The nanobody covered a strand-rich face of a DUF5335 family protein from Sedimenticola hydrogenitrophicus, together with a short neighbouring helix. This surface combined hydrophobic side chains, including Phe, Trp, Val and Leu, with charged arginines.

Target sequence: MEEFETIPHEQWRNLCEGFSRTHRGWLICLWVVDTGNLEAGLTDATEKAIRDLELGEIIVERHGQRTDMVVIARDDQTHADHIIRGVVAVSVERDTDGRTNGLRIDSDDNKTALVRFRVPANSESLDGLAPGELP

Starting nanobody: EVQLVESGGGLVQPGGSLRLSCAASGRTFSIIIMGWFRQAPGKGRELVASILWGTGSTYYPDSVEGRFTISRDNAKRMVYLQMNSLRAEDTAVYYCAALAVTPGDDLKVYWGQGTQVTVSS

Folding the sequences together gives this model.
């Protein structure tokens, strides 16, 4: 059973700020999926826009009624900013144990951005297998 | 793994309507997009409708625009294709497809077995 929790619009900024603080430095990938192009362009319909970079932060920018989000990630050599314009839905993806695997961000251009953690060799998210709430 | 099972195919007269259903099941998966494809004898498989699972945003090619409607039921993990004003050229095997995220961070397309739709007098 998949575990996406949809987040109310008024909580998107708090979610992104908390997600960034809790997971800064965790390796992420970011996939972009185009809903209008399933089979004939499946390989062209999906793009890995961020490839195993450390999460910096996810910034929410409001422009009247339109909301954009910027996913910032980096390592020693690379800095990536991925801009998601016209956000219409945000959901938290959880695994079967309730741990946070990442975010799904849907936009008004029929695209979905999936921000997903890599499974580190020694640890998972801060809400994963590690004891308690220790950093 | 995700399993997709279609139903609702059959024989229908031109101008008629038919509703296809697709059930998604499996142990662990998150659906990103679901859609319907069709393949007529001697032709390639073509997309006829897709829906973004999170928002319900839809896409249709010109050949079916205005006649076919895709919809979803998130709680039941079902997708539907309402086909109206059917024509002989809509005769095909219709396949459900899902782009889903599985354990291990793999994005994959899963396919159903197909259901036959025949539009004939």
């Amino acid at each position: 059973m998949e575990e996406f929790e949809t987040i109310p619009h008024e909580q998107w900024r708090n979610l992104c700020e908390g997600f960034s603080r809790t997971h800064r430095g965790w390796l992420i990938c970011l996939w972009v999926v185009d809903t209008g192009n399933l089979e004939a362009g499946l390989t062209d319909a999906t793009e890995k826009a961020i490839r195993d970079l450390e999460l910096g932060e996810i910034i929410v920018e409001r422009h009247g009624q339109r909301t954009d989000m910027v996913v910032i990630a980096r390592d020693d050599q690379t800095h990536a900013d991925h801009i998601i314009r016209g956000v219409v839905a945000v959901s938290v993806e959880r695994d079967t144990d309730g741990r946070t695997n990442g975010l799904r961000i849907d936009s008004d251009d029929n695209k979905t951005a999936l921000v997903r953690f890599r499974v580190p060799a020694n640890s998972e998210s801060l809400d994963g297998l590690a004891p308690g709430e220790l950093p | 793994e995700v399993q997709l099972v279609e139903s609702g195919g059959g024989l229908v007269q031109p101008g008629g309507s038919l509703r296809l259903s697709c059930a998604a099941s499996g142990r662990t998966f998150s659906i990103i997009i679901m859609g319907w494809f069709r393949q007529a004898p001697g032709k390639g498989r073509e997309l006829v409708a897709s829906i973004l699972w999170g928002t319900g945003s839809t896409y249709y090619p010109d050949s079916v625009e205005g006649r076919f409607t895709i919809s979803r039921d998130n709680a039941k993990r079902m997708v539907y294709l309402q086909m109206n004003s059917l024509r002989a050229e809509d005769t095909a095997v219709y396949y459900c497809a899902a782009l889903a995220v599985t354990p291990g961070d793999d994005l994959k397309v899963y396919w159903g077995q197909g259901t036959q739709v025949t539009v004939s007098s």

Numbering is sequential along each chain, without an antibody scheme. Initially, binder Ile33, Leu47 and Ser50 gathered around the target's helical Leu38, while binder Ile32, Leu99 and Leu107 rested on target Leu114, Val33 and Trp31, respectively.

All structures and effects on binding came from computation rather than experiment. Each design added mutations to the template, the best nanobody so far.

## Design 1

Introducing Phe29→Ile, Ser50→Tyr and Gly54→Ser was predicted to leave binding intact, so the template stayed. In a shifted pose, Tyr50 in CDR2 lay against target Leu38 as serine had, and Ser54 gained a hydrogen bond to target Arg104. Position 29 remained peripheral. The extra hydrogen bond brought no net advantage.

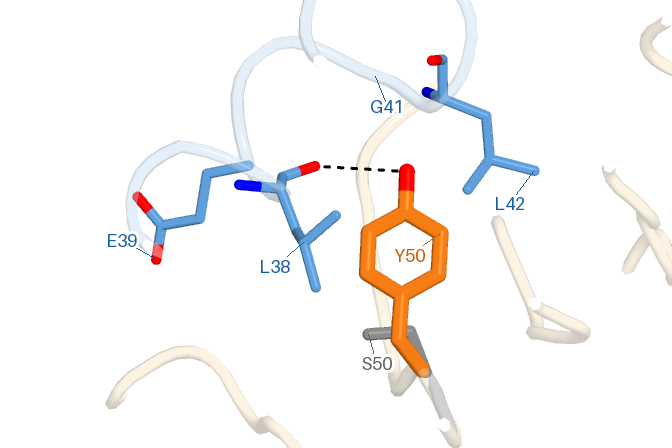
Ser50→Tyr near target Leu38 and Glu39, with the old binder overlaid on the new pose (old side chain gray, new orange, target blue). Each close-up shows one of several predicted models, with close polar atoms joined by dashes; a bond that most other predictions lack is treated as absent in the text.

## Design 2

With Ile31→Gln, Gly54→Thr and Asp105→Trp, the nanobody was predicted to bind less strongly. In the template, Ile31 hydrogen-bonded through its backbone to target Arg104, while the other two positions only grazed the surface. The mutant could not be placed reliably, leaving the cause unclear.

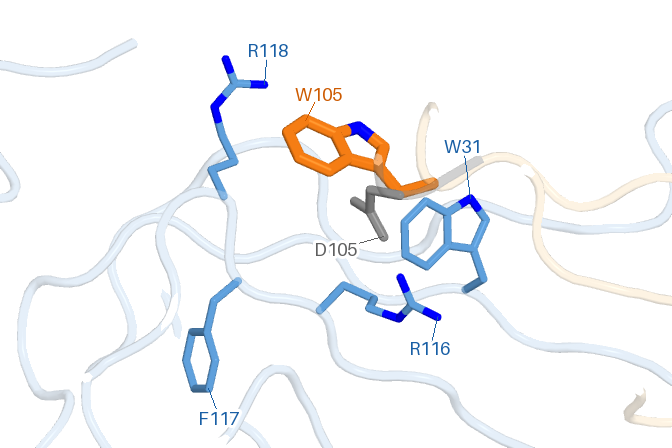
Asp105→Trp near target Trp31, Arg116 and Arg118.

## Design 3

Ser30→Met with Asp105→Ala was expected to leave binding about as it was. Met30 kept serine's contact with target Phe4 and also reached target Glu93 and Leu114. In CDR3, Ala105 formed a backbone hydrogen bond to target Arg116, which aspartate had only brushed. These additions did not amount to a better design.

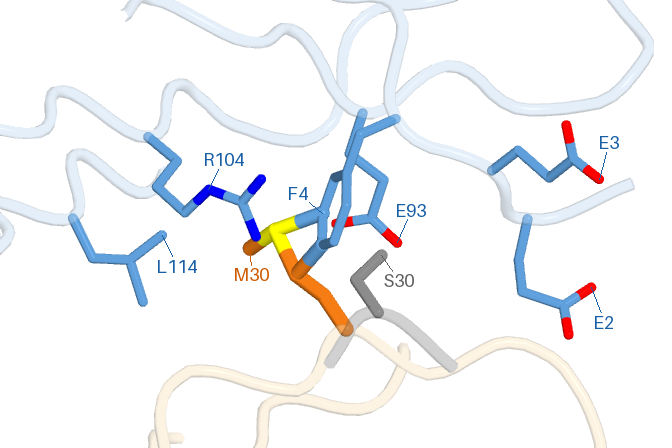
Ser30→Met among target Phe4, Glu93 and Leu114.

## Design 4

For Ser57→Met and Tyr59→Asn, binding was expected to hold. Neither CDR2 position had engaged the target consistently. The pose moved and Asn59 hydrogen-bonded to the backbone of target Thr35, while Met57 found no lasting partner. The new bond may merely have replaced one to water.

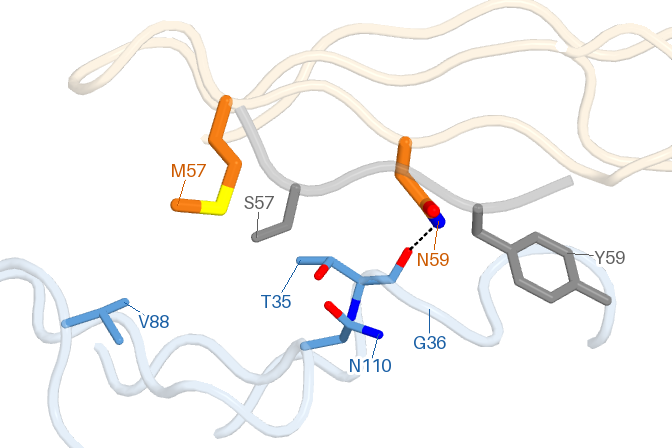
Tyr59→Asn and Ser57→Met near target Thr35 and Asn110.

## Design 5

The predicted effect of Ile32→Tyr, Gly35→Ala and Leu99→Ile was to weaken binding. Ile32 and Leu99 had sat against target Leu114 and Val33, and Gly35 had no regular contact. Reshaping two hydrophobic contacts may have spoiled their fit, but no dependable pose emerged to show it.

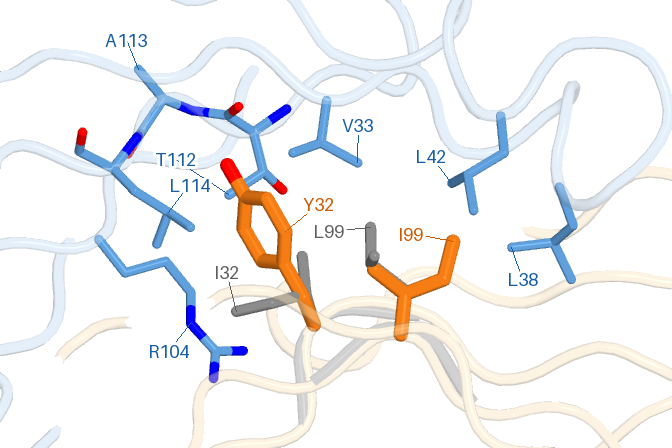
Ile32→Tyr and Leu99→Ile, overlaid on the earlier pose, near target Val33 and Leu114.

## Design 6

Introducing Ile32→Thr, Ser50→Asp and Asp105→Tyr lowered predicted binding, and the pose became uncertain. Threonine offered less nonpolar surface for target Leu114, and aspartate put a charge where serine had met target Leu38. Either could have been costly, as could the added bulk at 105.

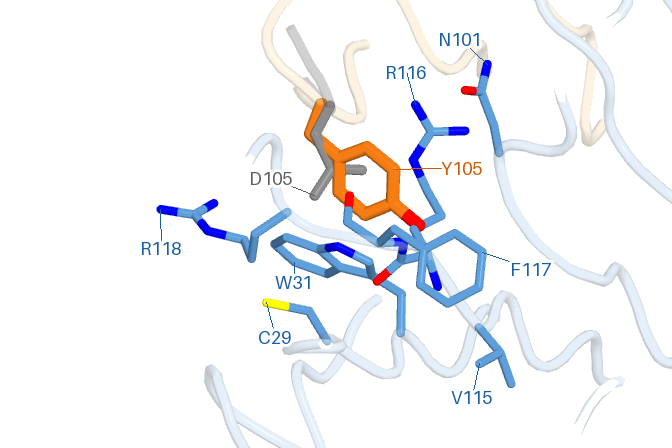
Asp105→Tyr, overlaid on the earlier pose, near target Trp31, Arg116 and Arg118.

## Design 7

Carrying Ser30→Lys, Trp53→Arg and Val101→Glu, the nanobody was expected to bind less strongly. No convincing complex was found. Trp53 had skimmed target Arg104, so an arginine there may have been repelled. Val101 had leaned on target Arg116, but offering that residue an opposite charge did not rescue the combination.

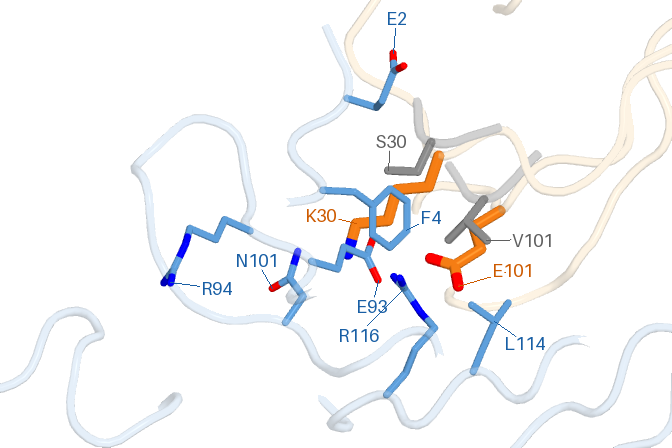
Ser30→Lys and Val101→Glu, overlaid on the earlier pose, near target Phe4, Glu93 and Arg116.

## Design 8

Gly35→Arg with Ser57→Tyr was expected to weaken binding. Neither original residue touched the target consistently, and the mutant's placement was unreliable, so contacts did not explain the loss. One possibility was that arginine lacked room where glycine, with no side chain, had fitted.

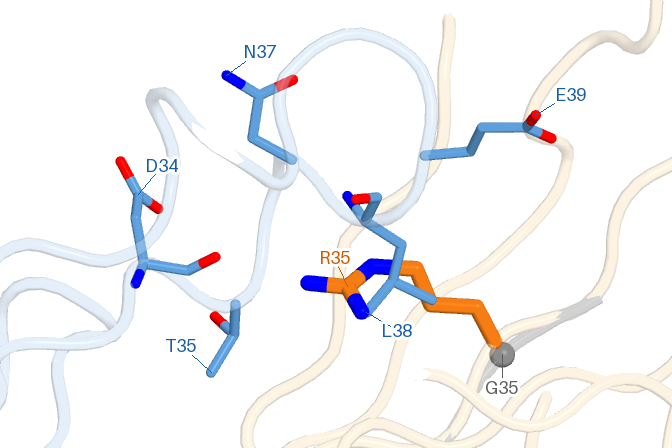
Gly35→Arg, overlaid on the earlier pose, near target Leu38 and Glu39.

## Design 9

For Ser30→Tyr and Asp105→Gly, modelled binding fell, with no trustworthy pose. Ser30 had lain against target Phe4, where a rigid ring may have fitted less easily than the flexible methionine tolerated earlier. Alternatively, glycine may have loosened CDR3.

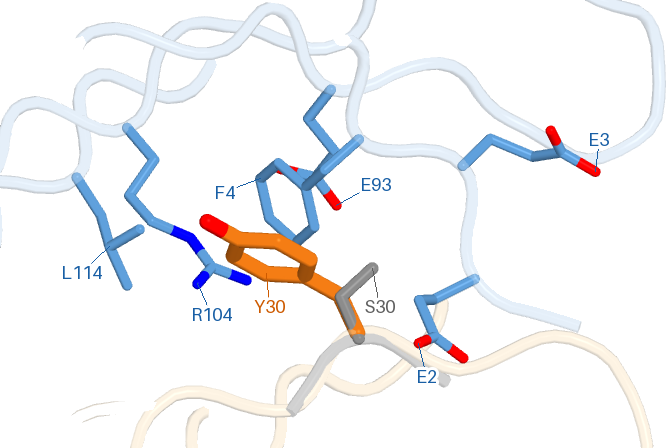
Ser30→Tyr, overlaid on the earlier pose, near target Phe4 and Glu93.

## Design 10

The computed effect of Phe29→Leu and Gly35→Arg was weaker binding. Phe29 had only brushed target Met1, and the new contacts could not be resolved. A second loss involving Arg35 added to the suspicion of crowding near the target helix, although neither design tested it alone.

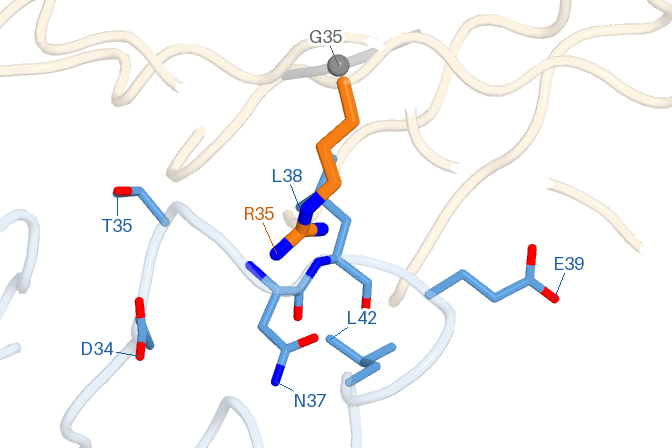
Gly35→Arg, overlaid on the earlier pose, near target Asn37, Leu38 and Leu42.

## Design 11

Introducing Gly35→Leu and Leu99→Val was predicted to lower binding, again without a clear pose. The shorter valine may have fallen short of target Val33, which leucine had reached. Alanine, arginine and leucine at binder position 35 had now all accompanied losses, consistent with a preference for glycine.

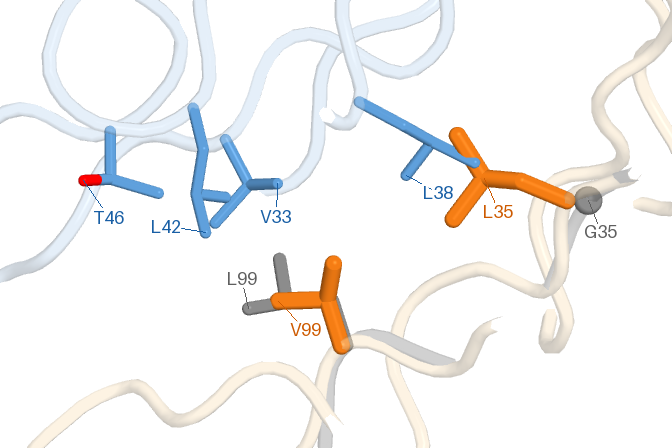
Leu99→Val and Gly35→Leu, overlaid on the earlier pose, near target Val33, Leu38 and Leu42.

## Design 12

With Met34→Ile and Asp105→Glu, the nanobody was predicted to bind about as strongly. Position 34 made no lasting target contact with either side chain. Glu105 kept the negative charge and only skimmed target Arg118, much as aspartate had. The starting nanobody remained the template.

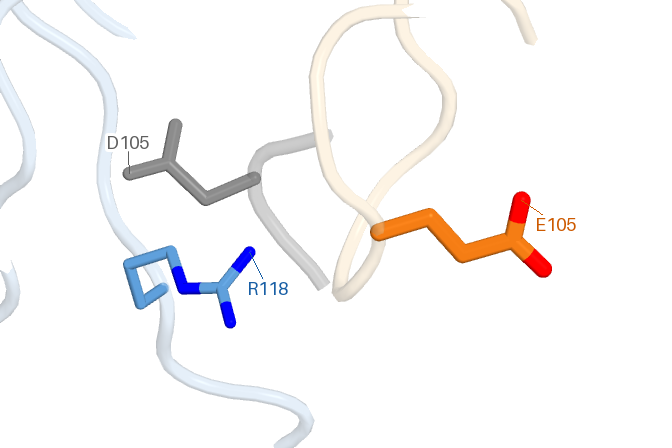
Asp105→Glu beside target Arg118, with the old binder overlaid on the new pose.

## Design 13

Phe29→Tyr, Leu52→Trp and Gly54→Leu were expected to weaken binding. Leu52 had rested on target Thr35, and Gly54 had lain close to target Arg104. Enlarging both may have overfilled the space around CDR2, though the pose was too doubtful to confirm this.

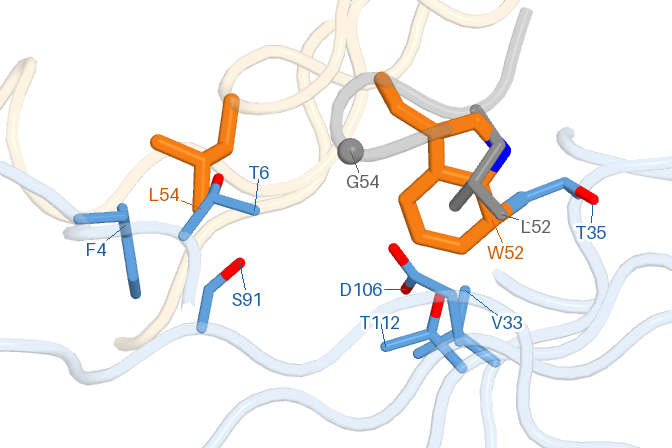
Leu52→Trp and Gly54→Leu near target Thr35, Asp106 and Thr112.

## Design 14

For Thr28→Asn, Ser30→Gly and Asp105→Asn, predicted binding rose sharply, and this design became the template. Where Thr28 had grazed target Thr96, Asn28 settled against target Asp95 and Thr96 and hydrogen-bonded to the latter's backbone. Gly30 largely gave up the contact with target Phe4, and Asn105 made a backbone hydrogen bond to target Arg116.

The pose shifted too. Binder Leu47 reached target Glu39, and binder Leu52 exchanged target Thr35 for Asn110 and Lys111. Removing the side chain at 30 may have allowed this reseating, but no mutation was isolated. Ala105 had made the same backbone bond without a gain, so that bond alone was an unlikely explanation.

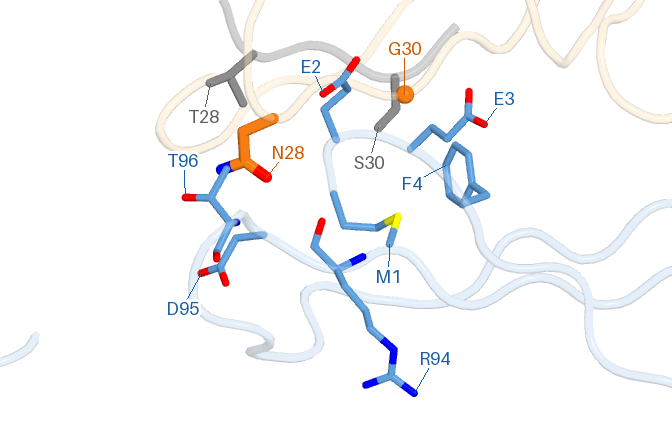
Thr28→Asn and Ser30→Gly near target Phe4, Asp95 and Thr96.

## Design 15

The predicted effect of Asn28→Thr and Val109→Tyr was to weaken binding greatly, leaving no credible pose. The reversion removed the amide that had engaged target Thr96, while tyrosine put a large ring where valine had met target Leu38. Their contributions could not be separated.

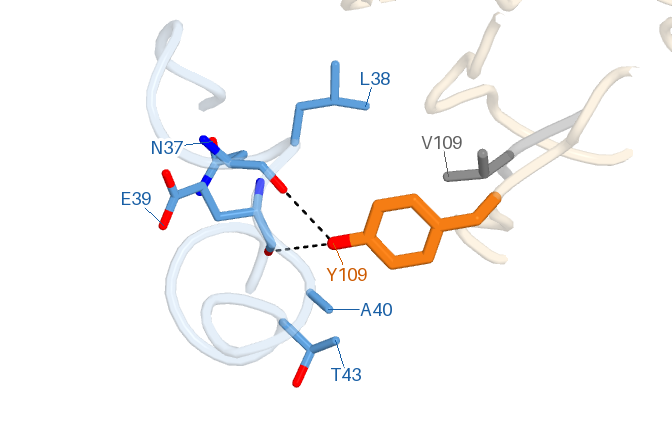
Val109→Tyr near target Leu38, Glu39 and Thr43.

## Design 16

Introducing Trp53→Thr and Ser57→Gly raised predicted binding, and both mutations joined the template. Tryptophan had hardly engaged target Arg104, whereas the small, polar threonine hydrogen-bonded to it. Gly57 relinquished serine's close contact with target Asn110, which gained a hydrogen bond from binder Thr55.

Binder Leu52 regained target Thr35 but left Lys111, binder Arg77 met target Met1, and binder Asn28 lost its packing against target Asp95 and Thr96. A slimmer CDR2 plausibly fitted this polar patch well enough to outweigh the losses.

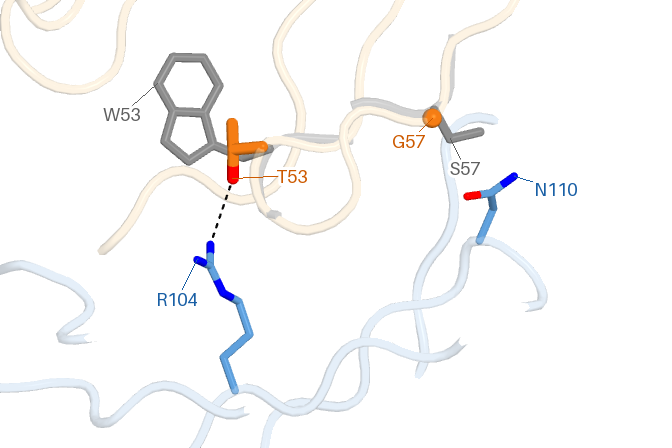
Ser57→Gly and Trp53→Thr with target Arg104 and Asn110.

## Design 17

With Thr53→Asp and Pro103→Leu, the nanobody was expected to bind far less strongly, and its placement became uncertain. Aspartate might have seemed a natural partner for target Arg104, but may not have reproduced threonine's hydrogen bond. Pro103 had only grazed target Val119, yet its ring may have held CDR3 in shape.

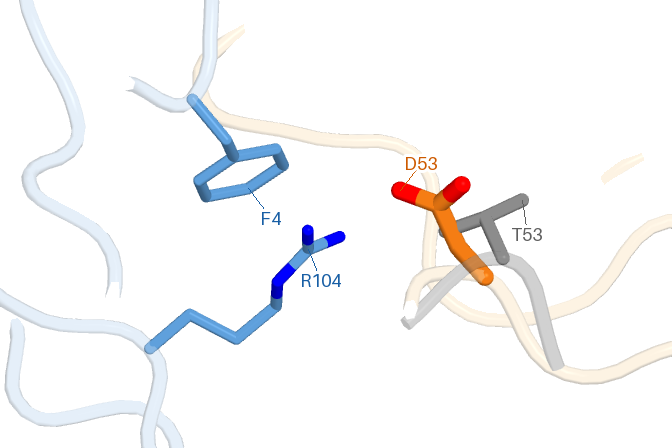
Thr53→Asp, overlaid on the earlier pose, near target Phe4 and Arg104.

## Design 18

Gly26→Tyr, Ile33→Leu and Gly57→Ser were expected to weaken binding severely. Position 26 stayed peripheral, while Leu33 added target Val33 and Asn37 to isoleucine's contacts. Ser57 hydrogen-bonded to target Asn110, but binder Thr55 lost its bond there. Binder Ile32 traded target Thr112 for Val33, and binder Phe37 left target Glu39. New contacts may have displaced better ones, though these exchanges did not clearly explain so large a drop.

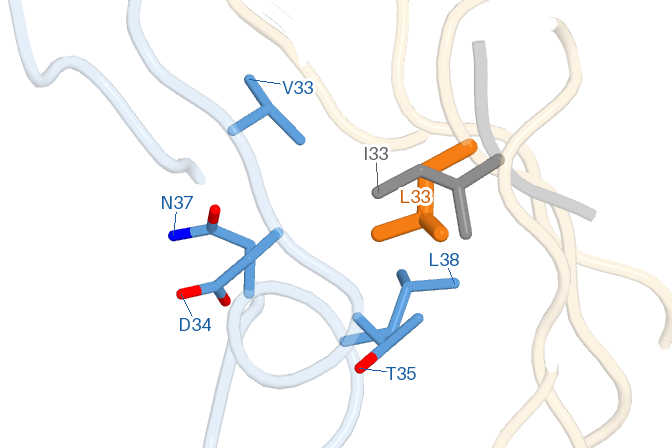
Ile33→Leu among target Val33, Thr35, Asn37 and Leu38.

## What the target favored

Design 16 was the best overall, carrying Thr28→Asn, Ser30→Gly, Trp53→Thr, Ser57→Gly and Asp105→Asn. Its predicted binding was far better than the starting nanobody's, with moderate confidence in the modelled interface.

Final nanobody: EVQLVESGGGLVQPGGSLRLSCAASGRNFGIIIMGWFRQAPGKGRELVASILTGTGGTYYPDSVEGRFTISRDNAKRMVYLQMNSLRAEDTAVYYCAALAVTPGNDLKVYWGQGTQVTVSS

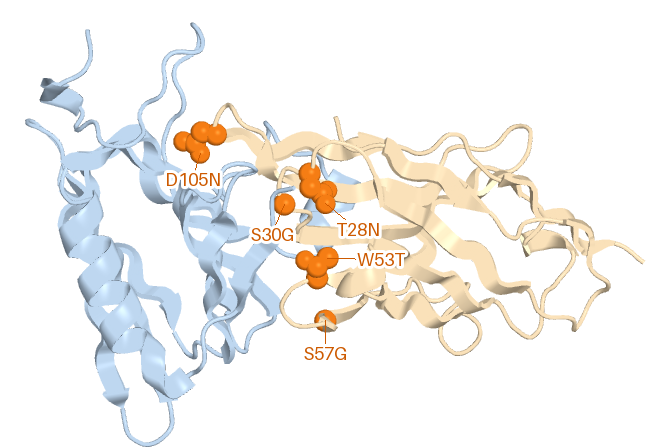
The final complex, with the target pale blue, the binder pale orange and side chains differing from the start as orange spheres.

The predictions favored keeping the hydrophobic centre: binder Ile32 on target Phe4 and Leu114, binder Ile33 and Phe37 on target Leu38, and binder Leu99 and Leu107 across target Val33, Trp31 and Leu42.

Around it, they favored compact side chains. Binder Thr53 and Thr55 hydrogen-bonded to target Arg104 and Asn110. Binder Val101 and the Thr102 backbone engaged target Arg116, while binder Asn105 now lay against target Cys29, Phe117 and Arg118. Asparagine at binder position 28 and glycines at 30 and 57 belonged to the improved combinations, although none was tested alone.

The predictions disfavored combinations that replaced binder Gly35, reshaped the aliphatic residues at 32, 33 or 99, put large rings at 30, 52, 105 or 109, or introduced charges at 50, 53 or 101.